Interviewer: The target is a STAS/SEC14 domain-containing protein from Flavobacteriaceae: MFTIKRELPEDILGVAVSGKVTGADYDRLNPLMEQHKEKYGKIKLLVDIEEFKWPTAKAMWEDLKMGFRYLGTIKAMAVISDKDWIENVSESVGAIIPKLKVKGFETDERSEAIDWLKKF

The starting antibody Fv, numbered sequentially along each chain, is: VH: EVQLVQSGAEVKKPGESLKISCKGSGYTFTKLAIGWVRQMPGKGLEWMGDILLQYNFPTYSEKFKVQVTISADKSISTAYLQWSSLKASDTAMYYCARDLTGGDADLAGVYAYWGQGTLVTVSS VL: DIVMTQTPLSLSVTPGQPASISCRSSQSHVSSRGKSDVHWYLQKPGQSPQLLIYKTSNRASGVPDRFSGSGSGTDFTLKISRVEAEDVGVYYCSQYAFGTTTFGQGTKVEIK

Structure prediction before any mutation:
Amino acid sequence: MFTIKRELPEDILGVAVSGKVTGADYDRLNPLMEQHKEKYGKIKLLVDIEEFKWPTAKAMWEDLKMGFRYLGTIKAMAVISDKDWIENVSESVGAIIPKLKVKGFETDERSEAIDWLKKF
Amino acid sequence: EVQLVQSGAEVKKPGESLKISCKGSGYTFTKLAIGWVRQMPGKGLEWMGDILLQYNFPTYSEKFKVQVTISADKSISTAYLQWSSLKASDTAMYYCARDLTGGDADLAGVYAYWGQGTLVTVSS
Amino acid sequence: DIVMTQTPLSLSVTPGQPASISCRSSQSHVSSRGKSDVHWYLQKPGQSPQLLIYKTSNRASGVPDRFSGSGSGTDFTLKISRVEAEDVGVYYCSQYAFGTTTFGQGTKVEIK
Repeated sequence: MFTIKRELPEDILGVAVSGKVTGADYDRLNPLMEQHKEKYGKIKLLVDIEEFKWPTAKAMWEDLKMGFRYLGTIKAMAVISDKDWIENVSESVGAIIPKLKVKGFETDERSEAIDWLKKF
Repeated sequence: EVQLVQSGAEVKKPGESLKISCKGSGYTFTKLAIGWVRQMPGKGLEWMGDILLQYNFPTYSEKFKVQVTISADKSISTAYLQWSSLKASDTAMYYCARDLTGGDADLAGVYAYWGQGTLVTVSS
Repeated sequence: DIVMTQTPLSLSVTPGQPASISCRSSQSHVSSRGKSDVHWYLQKPGQSPQLLIYKTSNRASGVPDRFSGSGSGTDFTLKISRVEAEDVGVYYCSQYAFGTTTFGQGTKVEIK
């Protein structure tokens, strides 16, 4: 399930991930990504993984690639998680989505994630 | 001052459609959500869903997601609750409420402002 | 889905005496990110609900200091140190989690 995070700068789209994510969840989110691309010229995404527990960074990327039609157009993605693999998330993206800038953050690093996204 | 003004009471028959409204004032922007809450006669509060006005993005409780449509018109600060085909079991008081989400996620779902309620009566 | 269970469902109190209402969440809130988000509302007879306590322990604007909230994990409590006649109505707890809100079933408070 995707929910929209409400506390972010206007040009950053934030998504919280919990439970099972379905095709309908992605279809609901696609118009918001398009709005950001049209209004700001780029998509900057913050993904907060609350209860959905991907066992590896690769598993996360494979699920997102299957669900998102706009993943290749995202400029930068900050990923917040309590998972151990978050430290290496940027290493796994190049083989799957080569133009996407990605950085992982711990659950107490929300401000750092936002500051990083502002650089783009 | 934040105010939420709902549309007036409705008396309907089973199978009819209905759209009720919640118009807000006193808010100038933002990542605000308007929630809809049902109260059946003599019963407690039930959260039906909300809508994030910035994006016209609804979220539904599992119980209500196929029963109603939540929408908004941001240009007039109005949220809507809609049925395509009413049932007698839809007879209830319906409240709208606005949370305190003003750039702080910790206040999401904190309903500080409530509408006066819209009584919907569905009977043959 | 989260279920919020209130106890008692009904409470009859002598004016000036304390009252306590419990709210239990069906889901453990082990938060690595801070406090649990449990909120309390009062619906007086014939009125819309009003916010009393938000984020477990914060009083809303204009709420008397005889109202206090506490709790952690799955167990939360609203206390009224000295119940007054104006405090009658139905009290609801709520929790916002995973983009959704859930209300407890309510506790009716009456004066005897």

Designer: Every structure and outcome here is a computed view of the interface, and none is a laboratory measurement.

Interviewer: What happens with heavy Gln54 to Thr, Gly103 to Ser and Ala105 to Pro?

Designer: The design ranks worse than the start, which remains the template. Heavy Ala105 originally rests against target Glu7, while the other two only graze the target. The variant has no reliable placement, so contacts cannot identify the cause.

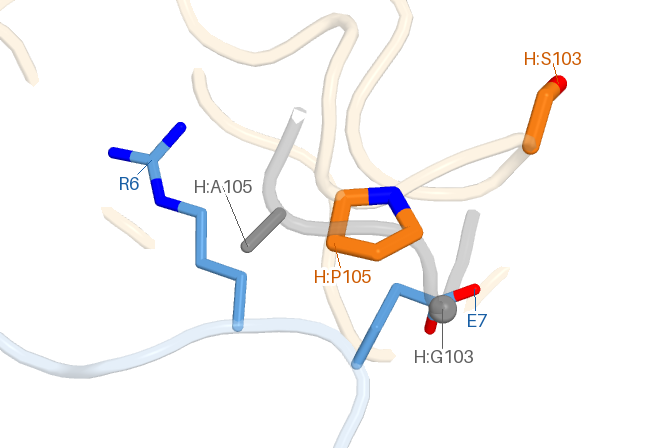
Heavy Ala105 to Pro and Gly103 to Ser near target Arg6 and Glu7, with old side chains gray, new ones orange and target residues blue. Only one of the repeated predictions is pictured each time, with dashes for its possible hydrogen bonds; the text counts only contacts that most of the models share.

Interviewer: And heavy Lys31 to Asp with light Arg33 to Asp?

Designer: Predicted binding is sharply reduced, with no dependable pose. In the template, heavy Lys31 hydrogen-bonds to the target's Leu8 backbone, and light Arg33 forms a salt bridge with target Asp48. Short, acidic replacements probably lose both, and Asp48 may repel the new light-chain charge.

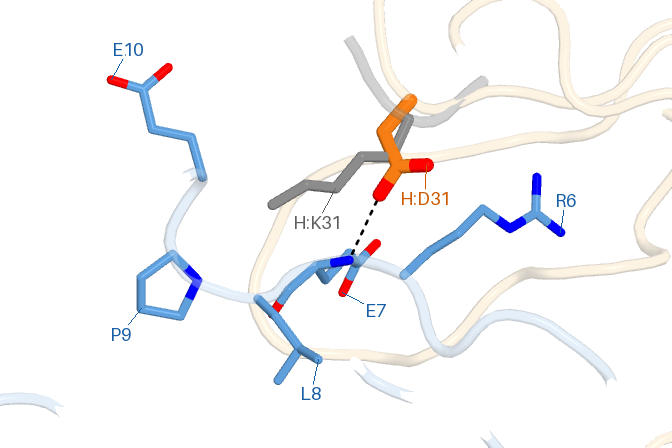
Heavy Lys31 to Asp beside target Arg6 through Glu10.

Interviewer: What about heavy Tyr55 to Phe and Asp99 to Asn, plus light Tyr96 to Arg?

Designer: That comes out far behind in the prediction, and its position is uncertain. Phe lacks the hydroxyl that bonds to target His36, Asn cannot keep the salt bridge to target Arg6, and the new Arg brings a like charge near Arg6. Any of these could contribute.

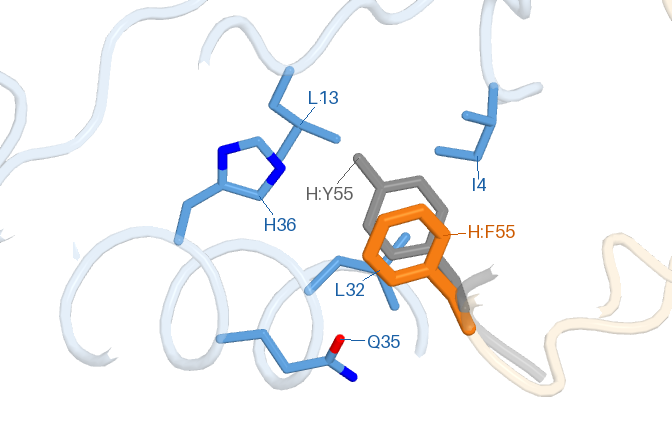
Heavy Tyr55 to Phe, overlaid on the template pose, among target Ile4, Leu13, Leu32 and His36.

Interviewer: How do heavy Gln54 to Thr, heavy Thr101 to Ile and light Arg33 to Asn fare?

Designer: They are computed to be unfavorable, and no clear pose emerges. Both heavy positions make only glancing contact in the template, so losing light Arg33's salt bridge is a plausible cause, though it is not isolated.

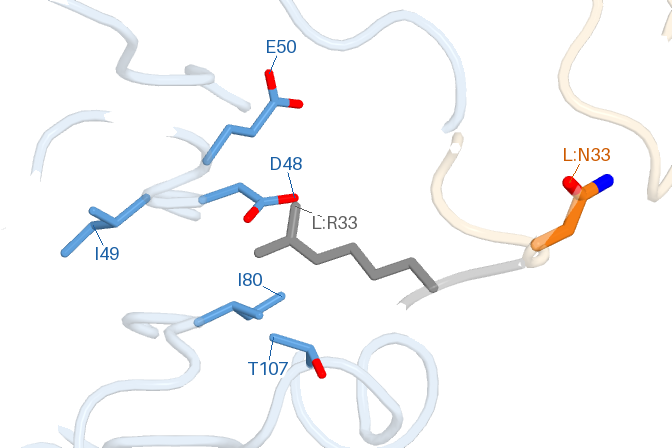
Light Arg33 to Asn, overlaid on the template pose, near target Asp48, Ile49 and Glu50.

Interviewer: And heavy Lys31 to Phe with Tyr55 to Ser?

Designer: The pair ranks far worse and cannot be placed reliably. Heavy Tyr55's ring normally lies against target Ile4, Leu13, Leu32 and His36. Ser is probably too small to cover this largely hydrophobic patch, and Phe offers no side-chain hydrogen bond to replace lysine's.

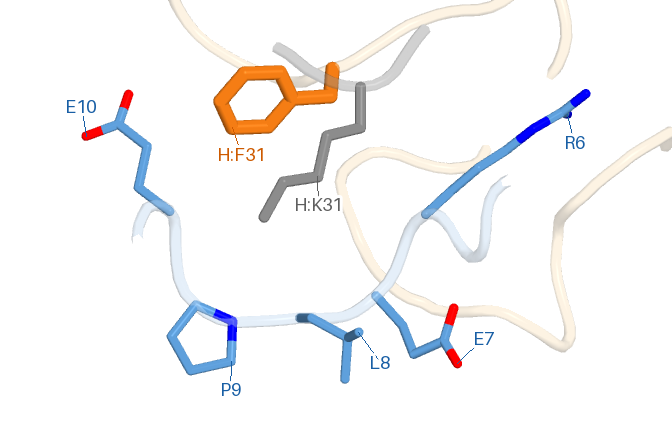
Heavy Lys31 to Phe, overlaid on the template pose, beside target Arg6 through Glu10.

Interviewer: What of heavy Lys31 to Arg and light His29 to Arg?

Designer: Predicted binding is improved, making this the template. Heavy Arg31 keeps the bond to the target's Leu8 backbone, packs against that residue and adds a backbone hydrogen bond with target Arg6. Light position 29, previously without steady contact, forms a salt bridge with target Glu51, and light Ser32 now meets target Glu50. Either arginine could explain the gain.

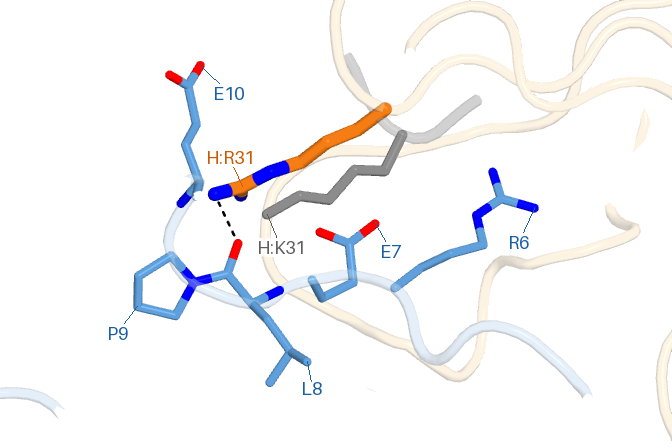
Heavy Lys31 to Arg beside target Arg6, Glu7 and Leu8.

Interviewer: What follows from heavy Asp99 to Glu, Gly103 to Arg and Ala105 to Ser?

Designer: The design ranks better, and all three carry forward. Heavy Glu99 retains the salt bridge to target Arg6 and adds packing, perhaps through its longer reach. Heavy position 103 switches its backbone hydrogen bond from target Glu7 to Arg110, while heavy Ser105 has no lasting contact. Heavy Leu32 also settles against target Arg6 and Glu7.

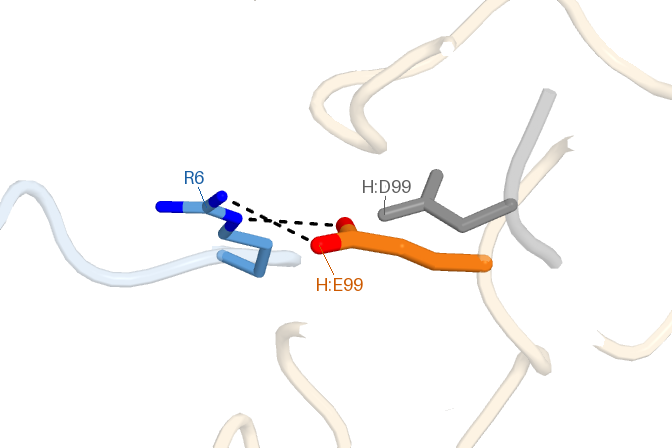
Heavy Asp99 to Glu beside target Arg6.

Interviewer: And heavy Thr101 to Phe with Gly102 to Arg?

Designer: Predicted binding is essentially unchanged, so the template stays. Phe gains packing against target Glu7, but heavy position 102 loses its backbone bond to that residue. Heavy Asp106 gains contacts with target Arg6, and light Arg33 replaces light Ser32 against target Glu50. Gains and losses may cancel.

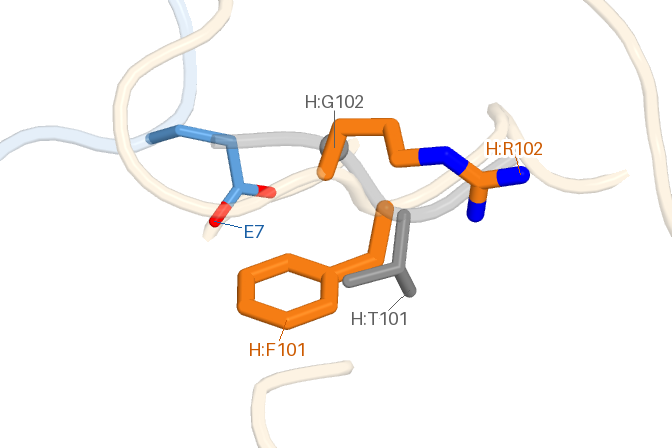
Heavy Thr101 to Phe and Gly102 to Arg beside target Glu7.

Interviewer: How about heavy Leu52 to Thr and Phe57 to Tyr?

Designer: Together they are predicted to stabilize the complex, and both join the template. The smaller Thr keeps target Ile4 but releases Arg6, and light Ser32 loses its contact. Tyr preserves the ring's packing against target Ile4, Arg28 and Leu32, and now also touches Phe2 and bonds to its backbone. The added hydroxyl may help, though neither mutation appears alone.

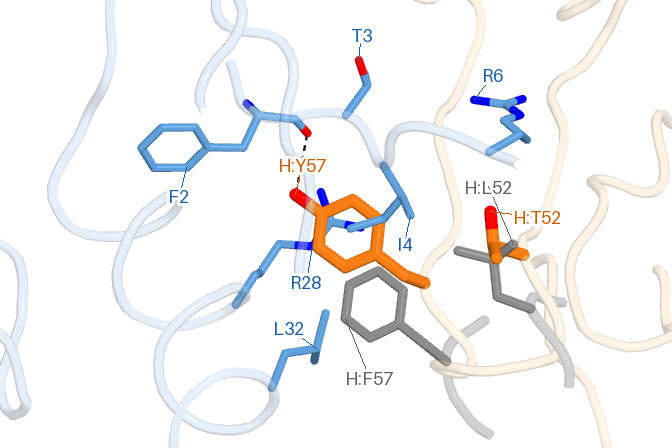
Heavy Phe57 to Tyr and Leu52 to Thr among target Phe2, Ile4, Arg6, Arg28 and Leu32.

Interviewer: What do heavy Tyr55 to Met and Glu99 to Asp do?

Designer: They rank far worse, leaving no trustworthy pose. Met gives up the ring and the hydrogen bond to target His36. Since Asp pairs with target Arg6 in earlier templates, losing the tyrosine seems the larger cost.

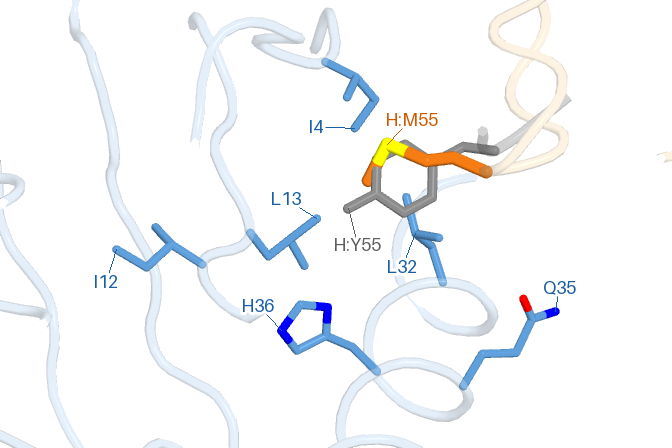
Heavy Tyr55 to Met near target Ile4, Leu13, Leu32 and His36.

Interviewer: And heavy Gly102 to Tyr and Ala108 to Asp, with light Tyr96 to Glu?

Designer: These are computed to be strongly unfavorable, with the placement unresolved. In the template, heavy Ala108 packs against target Arg6, light Tyr96 hydrogen-bonds to it, and heavy Gly102 makes a backbone bond with target Glu7. Arg6 already has acidic partners, so extra acids may repel them, while Tyr may distort the loop.

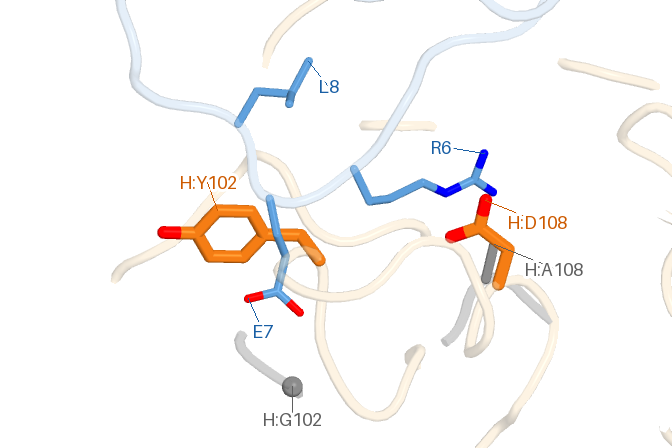
Heavy Gly102 to Tyr and Ala108 to Asp, overlaid on the template pose, near target Arg6, Glu7 and Leu8.

Interviewer: What about heavy Thr52 to Arg, Tyr55 to Met and Pro58 to Gln?

Designer: The design falls far behind in the prediction and adopts a different pose. Arg and Met leave the target's Ile4 patch for Ala95 and Ile96, respectively, and heavy position 58 loses its backbone bond with target Arg28. The altered loop probably no longer fits its original site.

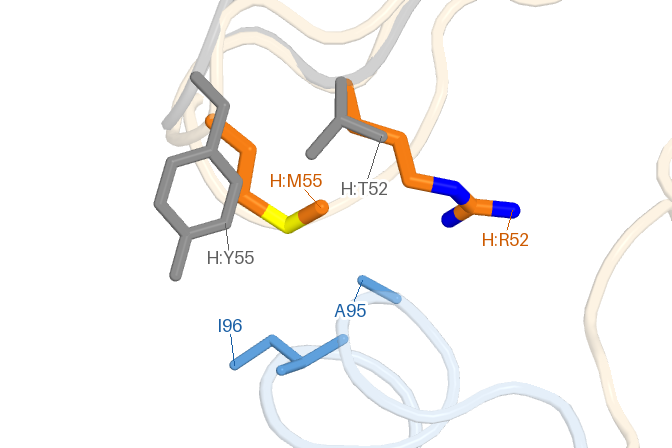
Heavy Tyr55 to Met and Thr52 to Arg near target Ala95 and Ile96, with the old binder overlaid on the new pose.

Interviewer: How do heavy Arg31 to Ser and Thr52 to Leu compare?

Designer: Predicted binding is reduced. Ser bonds to the target backbone at Glu7 instead of Leu8, and Leu regains target Arg6. New contacts form with target Glu10 and Gln35, but heavy Tyr55 loses target Ile4 and heavy Tyr57 loses target Phe2. Those losses may outweigh the gains.

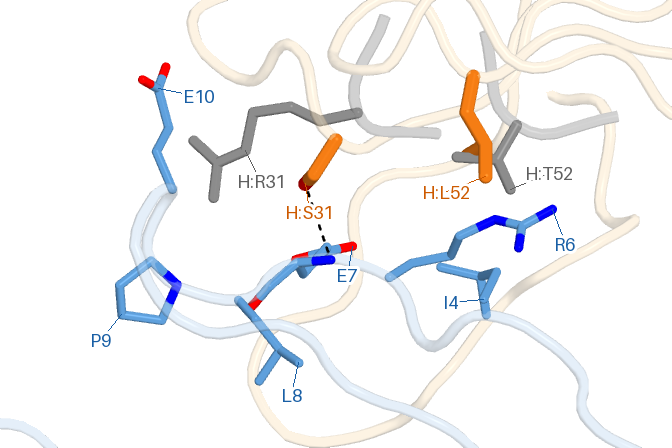
Heavy Arg31 to Ser and Thr52 to Leu near target Ile4, Arg6, Glu7 and Leu8.

Interviewer: And heavy Thr59 to Phe with Asp106 to Trp?

Designer: They are predicted to destabilize the complex greatly, and no convincing pose remains. Trp removes the charge that pairs with target Lys5, while Phe adds bulk where Thr only brushes target Met1 and Thr3. Lost pairing and crowding are both possible causes.

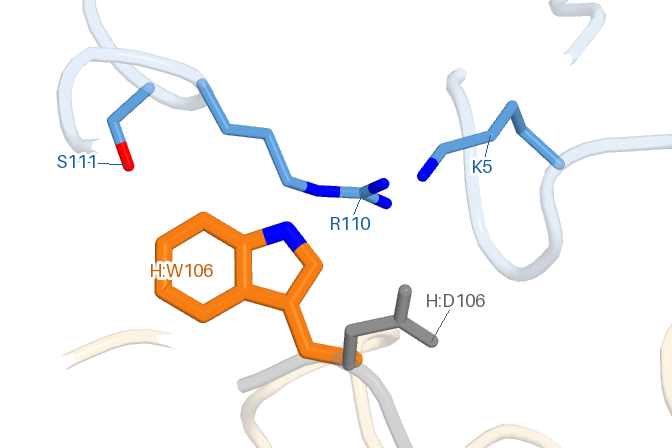
Heavy Asp106 to Trp, overlaid on the template pose, near target Lys5, Arg110 and Ser111.

Interviewer: Which design ranks best overall?

Designer: The one carrying heavy Arg31, Thr52, Tyr57, Glu99, Arg103 and Ser105, plus light Arg29. It ranks far better than the start, although its predicted interface is only moderately confident. Its sequence is: VH: EVQLVQSGAEVKKPGESLKISCKGSGYTFTRLAIGWVRQMPGKGLEWMGDITLQYNYPTYSEKFKVQVTISADKSISTAYLQWSSLKASDTAMYYCARELTGRDSDLAGVYAYWGQGTLVTVSS VL: DIVMTQTPLSLSVTPGQPASISCRSSQSRVSSRGKSDVHWYLQKPGQSPQLLIYKTSNRASGVPDRFSGSGSGTDFTLKISRVEAEDVGVYYCSQYAFGTTTFGQGTKVEIK

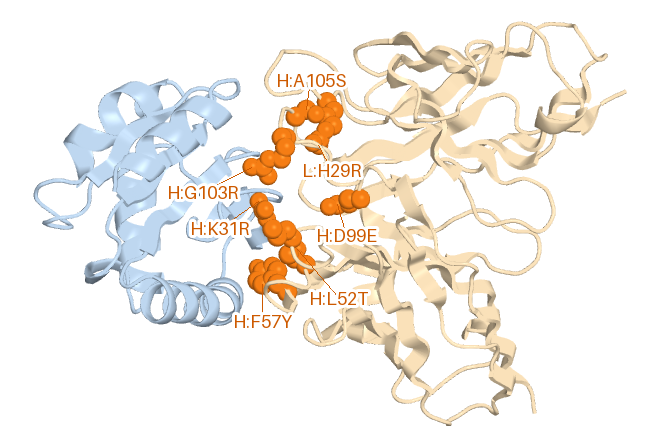
The final complex, with the target pale blue, the binder pale orange and side chains that differ from the start as orange spheres.

Interviewer: So what does this target want from a binder?

Designer: The predictions favor tyrosines at heavy 55 and 57, covering the target's Ile4 and Leu32 patch while hydrogen-bonding to His36 and the Phe2 backbone. They favor acids at heavy 50 and 99 for target Arg6, flanked by small heavy Ala108 and light Tyr96, and another acid at heavy 106 for target Lys5. A long hydrogen-bond donor at heavy 31 reaches the target's Leu8 backbone, heavy Pro58 and Gly102 supply backbone bonds, and light Phe98 covers target Ser18, Glu50 and Glu51.

Designs that replace heavy Tyr55 or light Arg33, crowd more acids around target Arg6, or put large aromatics at heavy 59 and 106 all rank lower. Because the mutations come in groups, each of these preferences remains an inference.